Researcher: The target is a D-alanyl carrier protein from Actinomycetes, or possibly one domain of it. The site is a largely helical surface with both hydrophobic and acidic side chains.

The target sequence is MDVRAELTEFLSGATGDRIGPDEDYFARGLVNSLFALELVTFVERRFGLAVEVEDLDLDHFRTINRLTDFVHMKTAA

The binder is a nanobody, starting as QVQLVESGGGLVQAGGSLRLSCAASGATFSLKIMTWFRQAPGKEREFVAAVSTSSGRATYLPSVKGRFTISRDNAKNTVYLQMSSLKPEDTAVYYCGGLEHRGLLIPETVDYWGQGTQVTVSS

This is the structural model for those sequences.
């Protein structure tokens, strides 16, 4: 499973734009309420993990690389 | 339909304490997260604290961690923000928010907002 590739595909499809691995897609103004909810749901369902309230830190979700690191951290246990 | 009403704001000297309250009414069982955000003049609304309505677990903006505590009284459908060691940088309008779904803690995911309560911290 290539977590980075999965996230890249999802984010590009959801935003309609190509997203670099360290690009802050919240700073680009592409975020709406549906996207923010879909991102958390996608991560939980695609990677089989539970996102707790303490995990909902925006810094985990700002870039593909950060979100990749978050998924690896949650699934390494 | 959920209504949120904040109270407890005011003027306080640096180093002081305040407790904000947020009374929730209506279909409150639908809320998964209750949260506090704040907005200083000329700035975007920023996340402060959140608590899960099911687990009671909480998370905080790093700059307020250790100084602020979010808590919830399930019987009263009320969320509190206990603020201690207040700094002039904490001056803002504080907004209570409710999320019907677990999502990122950003203004765009908040389904219901209160009217806001002003907190002013003087030096």
């Amino acid at each position: 499973m290539d977590v980075r590739a999965e996230l890249t595909e999802f984010l590009s499809g959801a935003t309609g734009d190509r997203i670099g691995p360290d690009e802050d897609y919240f700073a680009r103004g592409l975020v709406n309420s549906l996207f923010a909810l879909e991102l958390v749901t996608f991560v939980e369902r695609r990677f089989g993990l539970a996102v707790e309230v303490e995990d909902l830190d925006l810094d985990h979700f700002r870039t593909i690389n950060r979100l990749t690191d978050f998924v690896h951290m949650k699934t390494a246990a | 339909q959920v209504q949120l009403v904040e109270s407890g704001g005011g003027l306080v000297q640096a180093g002081g304490s305040l407790r904000l309250s947020c009374a929730a009414s209506g279909a409150t069982f639908s809320l998964k997260i209750m949260t506090w955000f704040r907005q200083a003049p000329g700035k975007e609304r920023e996340f402060v604290a959140a608590v899960s309505t099911s687990s009671g677990r909480a998370t905080y903006l790093p700059s307020v961690k250790g100084r602020f505590t979010i808590s919830r009284d399930n019987a009263k459908n009320t969320v509190y923000l206990q603020m201690s060691s207040l700094k002039p940088e904490d001056t803002a309008v504080y907004y209570c928010g409710g999320l019907e779904h677990r999502g990122l803690l950003i203004p765009e995911t908040v389904d219901y907002w209160g009217q806001g309560t002003q907190v002013t911290v003087s030096s």

Modeller: We number each chain sequentially, without an antibody scheme. All structures and binding effects here are computed, with none measured in a laboratory.

Researcher: Should I expect the binder with Leu104 to Ile, in CDR3, to bind better or worse than the starting sequence?

Modeller: Better; predicted binding improves. The starting nanobody has no reliable placement, whereas Ile104 settles against the target's Phe26, Ala36, Leu58 and Phe61. Both side chains are equally large and nonpolar, so isoleucine's branching near the backbone may suit this hydrophobic patch. This mutant becomes the parent sequence.

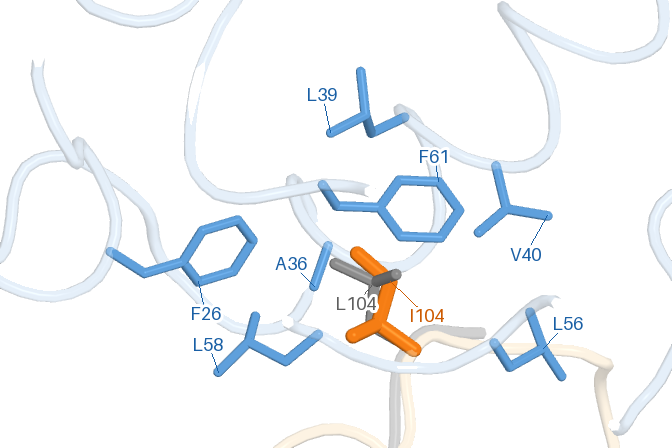
Leu104 to Ile near the target's Phe26, Ala36, Leu58 and Phe61, with the old side chain gray, the new one orange and target residues blue. Only one of the repeated predictions is pictured each time, with dashes for its possible hydrogen bonds; some don't hold up in repeat predictions, and the text doesn't count them.

Researcher: Does binding survive Ile104 to Phe intact?

Modeller: No, it is predicted to weaken. The ring reaches the target's Val31, Phe35 and Leu39 but gives up Leu58, while the binder's Ile106 and Glu108 also meet Val31. Fit apparently matters more than added contact, and Ile104 stays.

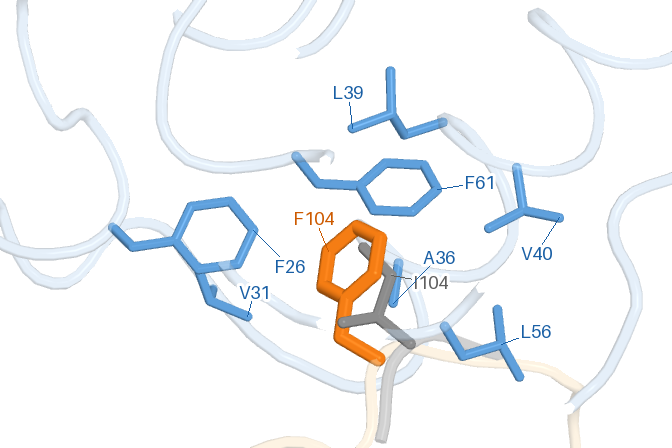
Ile104 to Phe beside the target's Phe26, Val31, Ala36 and Leu39.

Researcher: Is binding preserved, improved or reduced following Ser52 to Trp, in CDR2?

Modeller: Greatly reduced, in the prediction. Ser52 rests against the target's Val53, and with tryptophan the complex becomes uncertain. There is probably no room for so large a ring.

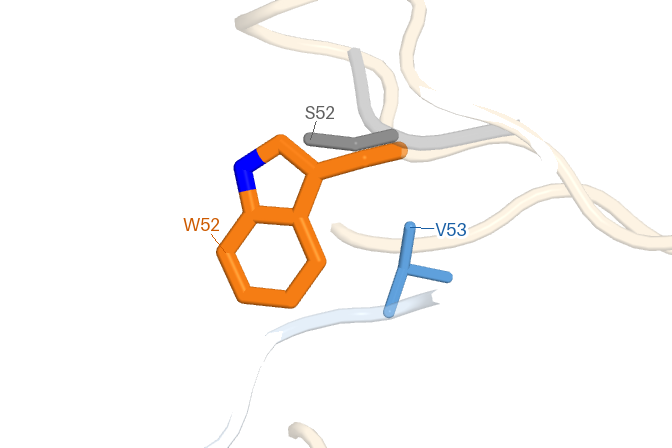
Ser52 to Trp next to the target's Val53.

Researcher: Is Ile33 to Asp, in CDR1, harmful or helpful?

Modeller: Very harmful to the modelled complex. Ile33 also touches the target's Val53, and the mutant cannot be placed reliably. A charged carboxylate is likely a poor partner for that nonpolar side chain.

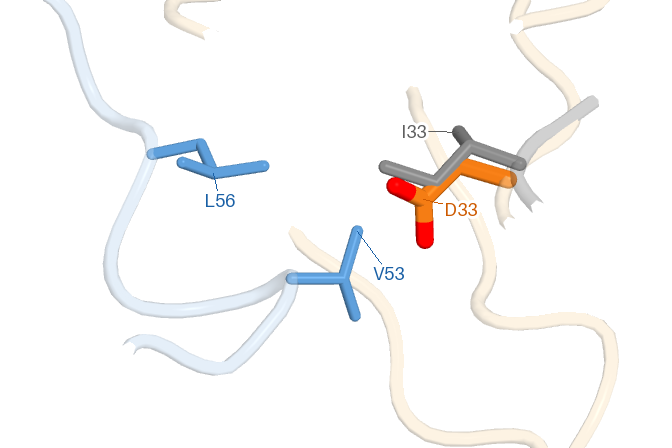
Ile33 to Asp with the target's Val53 and Leu56.

Researcher: Would Ser52 to His bind better or worse than the parent sequence?

Modeller: Far worse, by prediction. As with tryptophan, serine's contact with the target's Val53 gives way to an uncertain arrangement. Two different rings faring alike suggests a tight space.

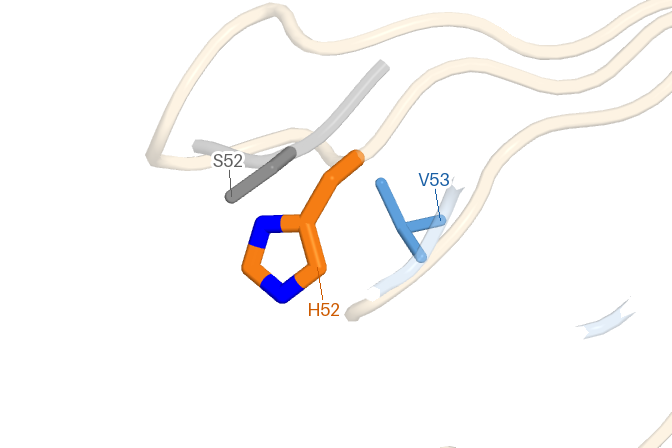
Ser52 to His next to the target's Val53.

Researcher: Does binding come through Ile106 to Leu, in CDR3, intact?

Modeller: No, expected binding falls sharply. Ile106 lies against the target's Phe26 and Leu58, and the leucine mutant finds no convincing placement. Size and hydrophobicity hardly change, so this patch seems sensitive to shape.

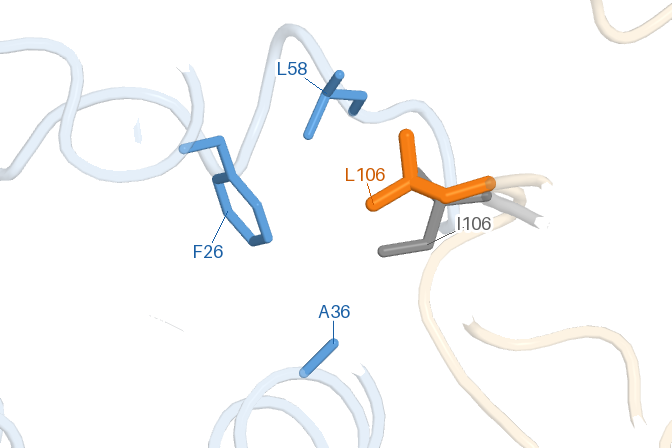
Ile106 to Leu near the target's Phe26, Ala36 and Leu58.

Researcher: Does Arg102 to Gln, also in CDR3, preserve, improve or reduce binding?

Modeller: It improves predicted binding. Arginine forms a salt bridge with the target's Glu44 and a hydrogen bond to the backbone of Val51, and glutamine keeps only the hydrogen bond. The salt bridge appears dispensable, though the contacts don't explain the gain. Gln102 joins the parent sequence.

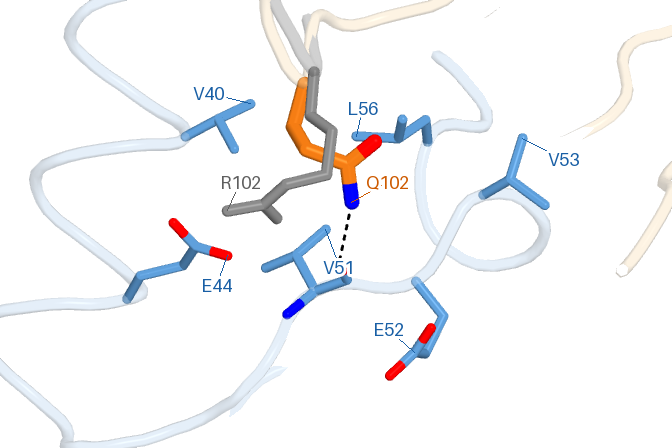
Arg102 to Gln with the target's Glu44, Val51 and Leu56.

Researcher: Does Gly103 to Thr, next door, harm or help?

Modeller: It helps the computed complex greatly. Glycine only grazes the target's Leu37 and Leu56, while threonine nestles against Leu37 and hydrogen-bonds to its backbone. The binder's Thr109 also gains contact with the target's Ser33. Threonine offers both a methyl and a hydroxyl, and may stiffen the loop too. We carry it forward.

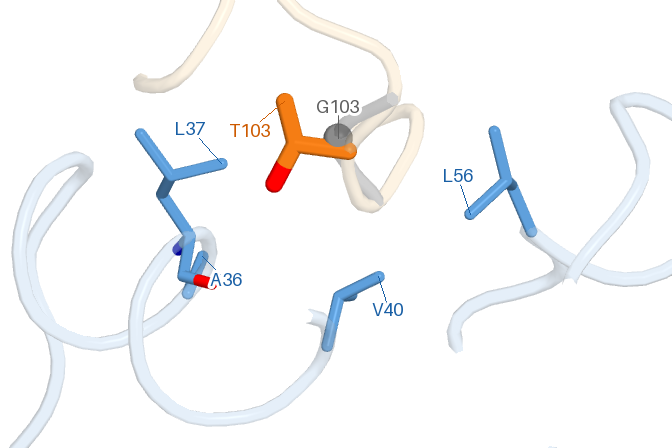
Gly103 to Thr beside the target's Ala36, Leu37 and Leu56.

Researcher: If I order Arg57 to Met, in CDR2, should it bind better or worse than that parent sequence?

Modeller: Far worse, according to the prediction. Arg57 lies along the target's Glu54 and forms a salt bridge with it, but neutral methionine merely brushes Val53 and Glu54. This charge pair seems to matter.

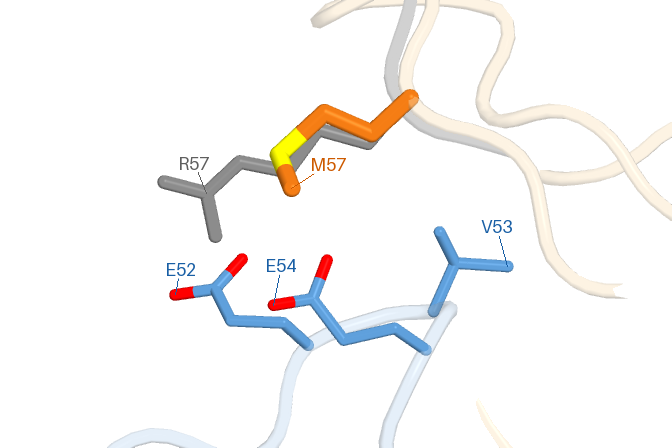
Arg57 to Met near the target's Glu52, Val53 and Glu54.

Researcher: Does binding hold up after Leu105 to Pro, in CDR3?

Modeller: No, it is expected to weaken greatly. Leu105 touches the target's Leu56, and their backbones share a hydrogen bond. Proline, which has no amide hydrogen, keeps the touch but loses the bond, probably a major cost. The binder's Gln102 also loses the contact it makes with Leu56 in the parent sequence, and a new hydrogen bond from Thr103 to the target's Ala36 backbone doesn't compensate.

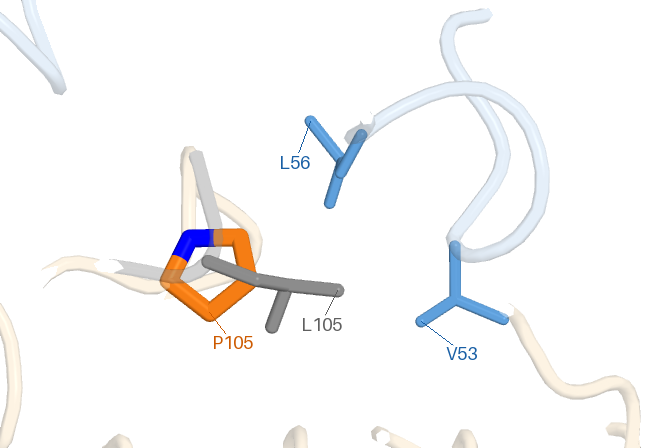
Leu105 to Pro with the target's Val53 and Leu56.

Researcher: Is binding preserved, improved or reduced with Ile104 to Thr?

Modeller: Predicted binding is heavily reduced. In the current parent sequence, Ile104 contacts the target's Phe26, Ala36, Val40, Leu58 and Phe61, while the threonine mutant has no dependable placement. Threonine branches similarly but is smaller and polar, so branching alone seems insufficient.

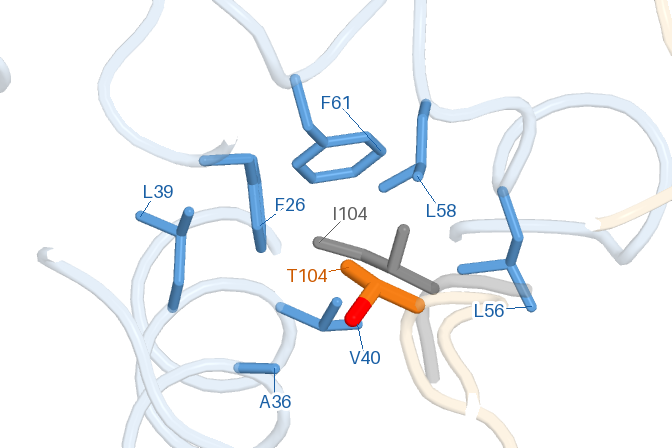
Ile104 to Thr among the target's Phe26, Ala36, Val40, Leu58 and Phe61.

Researcher: Is Leu105 to Phe harmful or helpful?

Modeller: Harmful in the prediction, though less so than proline. Phenylalanine retains both the backbone hydrogen bond and the contact with the target's Leu56, and it adds Val53. Those contacts don't account for the drop.

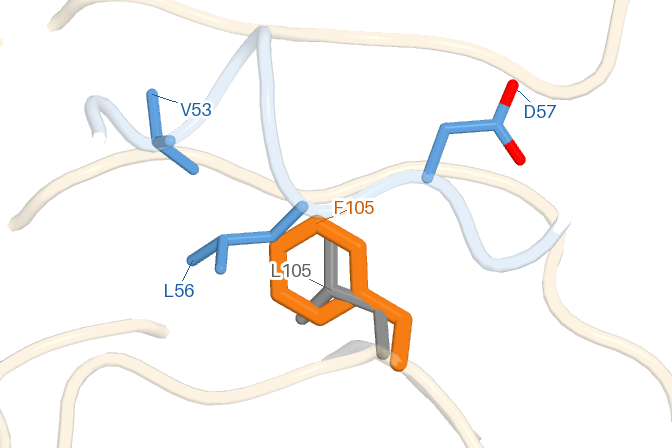
Leu105 to Phe beside the target's Val53, Leu56 and Asp57.

Researcher: Would Ile104 to Arg make a better or worse binder?

Modeller: A far worse one, as modelled. Isoleucine's fit into the patch around the target's Phe26 and Phe61 gives way to an unreliable complex. Burying a long, charged side chain there is probably too costly.

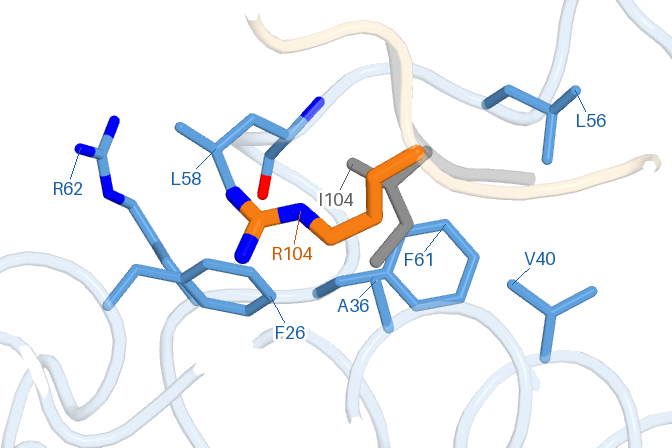
Ile104 to Arg, with the mutant laid onto the earlier design's pose, near the target's Phe26, Leu58, Phe61 and Arg62.

Researcher: Does binding survive His101 to Leu, in CDR3?

Modeller: Not intact; the predicted loss is large. Either residue touches the target's Leu37, but in the mutant the binder's Gln102 loses contact with Leu56, and Thr103 no longer rests against Leu37. Histidine may help hold its neighbours in position.

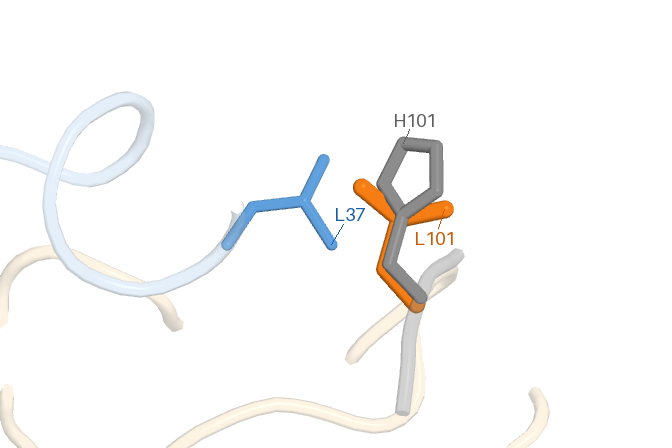
His101 to Leu next to the target's Leu37.

Researcher: Does Leu105 to Tyr leave binding preserved, improved or reduced?

Modeller: Reduced, by prediction. Tyrosine keeps both interactions with the target's Leu56 and adds a hydrogen bond to the Val53 backbone. However, the binder's Thr59 loses its contact with Val53, and Thr103 its packing against Leu37. Taken with phenylalanine, this suggests that an aromatic ring fits here less well than leucine.

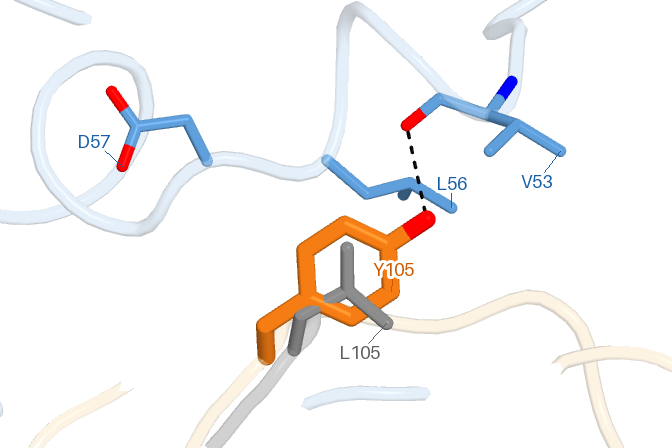
Leu105 to Tyr beside the target's Val53, Leu56 and Asp57.

Researcher: Does Thr59 to Asp, in CDR2, harm or help the complex?

Modeller: It does great harm to predicted binding. Thr59 sits against the target's Val53 and Glu54, but with aspartate the binder shifts and this residue meets Asn32 instead. Repulsion from Glu54 is a plausible cause.

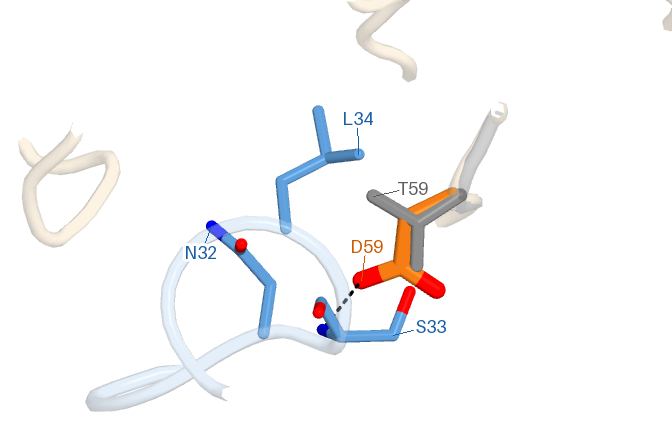
Thr59 to Asp, with the old binder laid onto the new pose, near the target's Asn32, Ser33 and Leu34.

Researcher: Should Arg57 to Ile bind better or worse than the parent sequence?

Modeller: Far worse, computationally. Isoleucine touches the target's Val53 but loses both the packing and the salt bridge with Glu54. As with methionine, a nonpolar side chain seems unable to replace the positive charge.

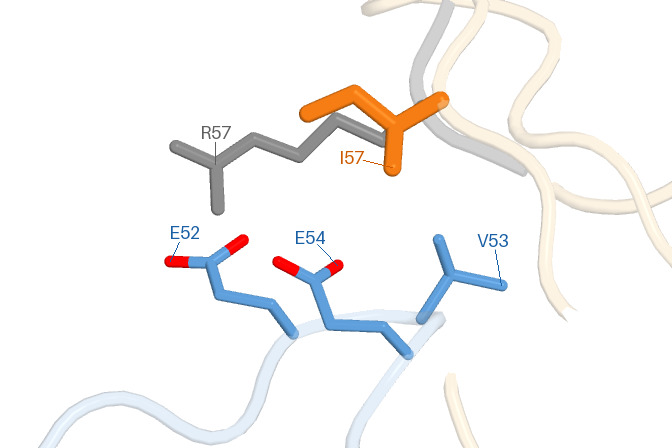
Arg57 to Ile near the target's Glu52, Val53 and Glu54.

Researcher: Does binding survive Thr59 to Ser intact?

Modeller: Yes, predicted binding is about the same. Serine keeps the contacts with the target's Val53 and Glu54, so threonine's methyl appears unnecessary. With no clear gain, Thr59 stays.

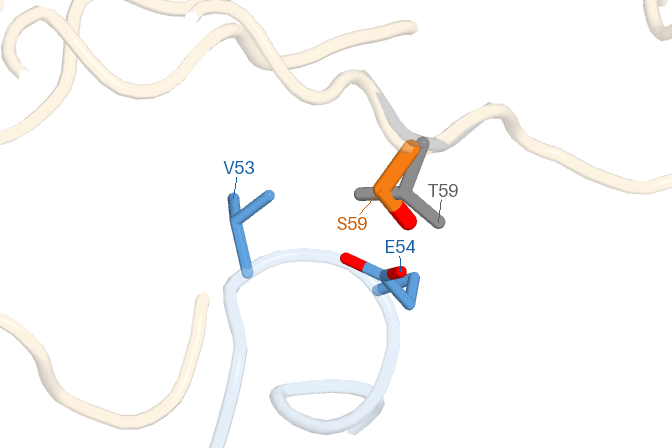
Thr59 to Ser with the target's Val53 and Glu54.

Researcher: Which design comes out best overall?

Modeller: The one combining Leu104 to Ile, Arg102 to Gln and Gly103 to Thr. It is predicted to bind far better than the start, with a confidently modelled interface.

Its sequence is QVQLVESGGGLVQAGGSLRLSCAASGATFSLKIMTWFRQAPGKEREFVAAVSTSSGRATYLPSVKGRFTISRDNAKNTVYLQMSSLKPEDTAVYYCGGLEHQTILIPETVDYWGQGTQVTVSS

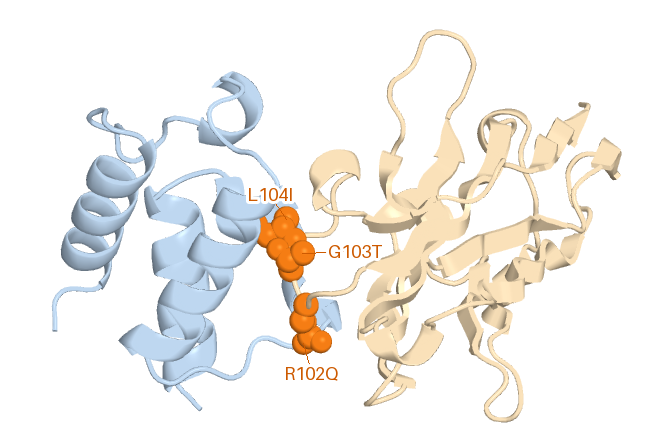
The whole final complex, with the target pale blue, the binder pale orange and side chains that differ from the start as orange spheres.

Researcher: What does this target want from a binder?

Modeller: The predictions favor closely fitted hydrophobic side chains in CDR3: Ile104 against the target's Phe26, Ala36, Val40, Leu58 and Phe61, and Ile106 against Phe26 and Leu58. Around them, they favor hydrogen bonds to the target's backbone, from Gln102 to Val51, Thr103 to Leu37 and the Leu105 backbone to Leu56, with His101 kept beside Leu37.

At the target's Val53 and Glu54, they favor nonpolar Ile33, small Ser52, threonine or serine at 59, and positively charged Arg57 for the salt bridge.

They disfavor rings at binder positions 52, 104 and 105, proline included at 105, along with aspartate at 33 or 59, polar or charged residues at 104 and nonpolar replacements at 57. Even leucine is a poor substitute for isoleucine at 104 or 106 in these predictions.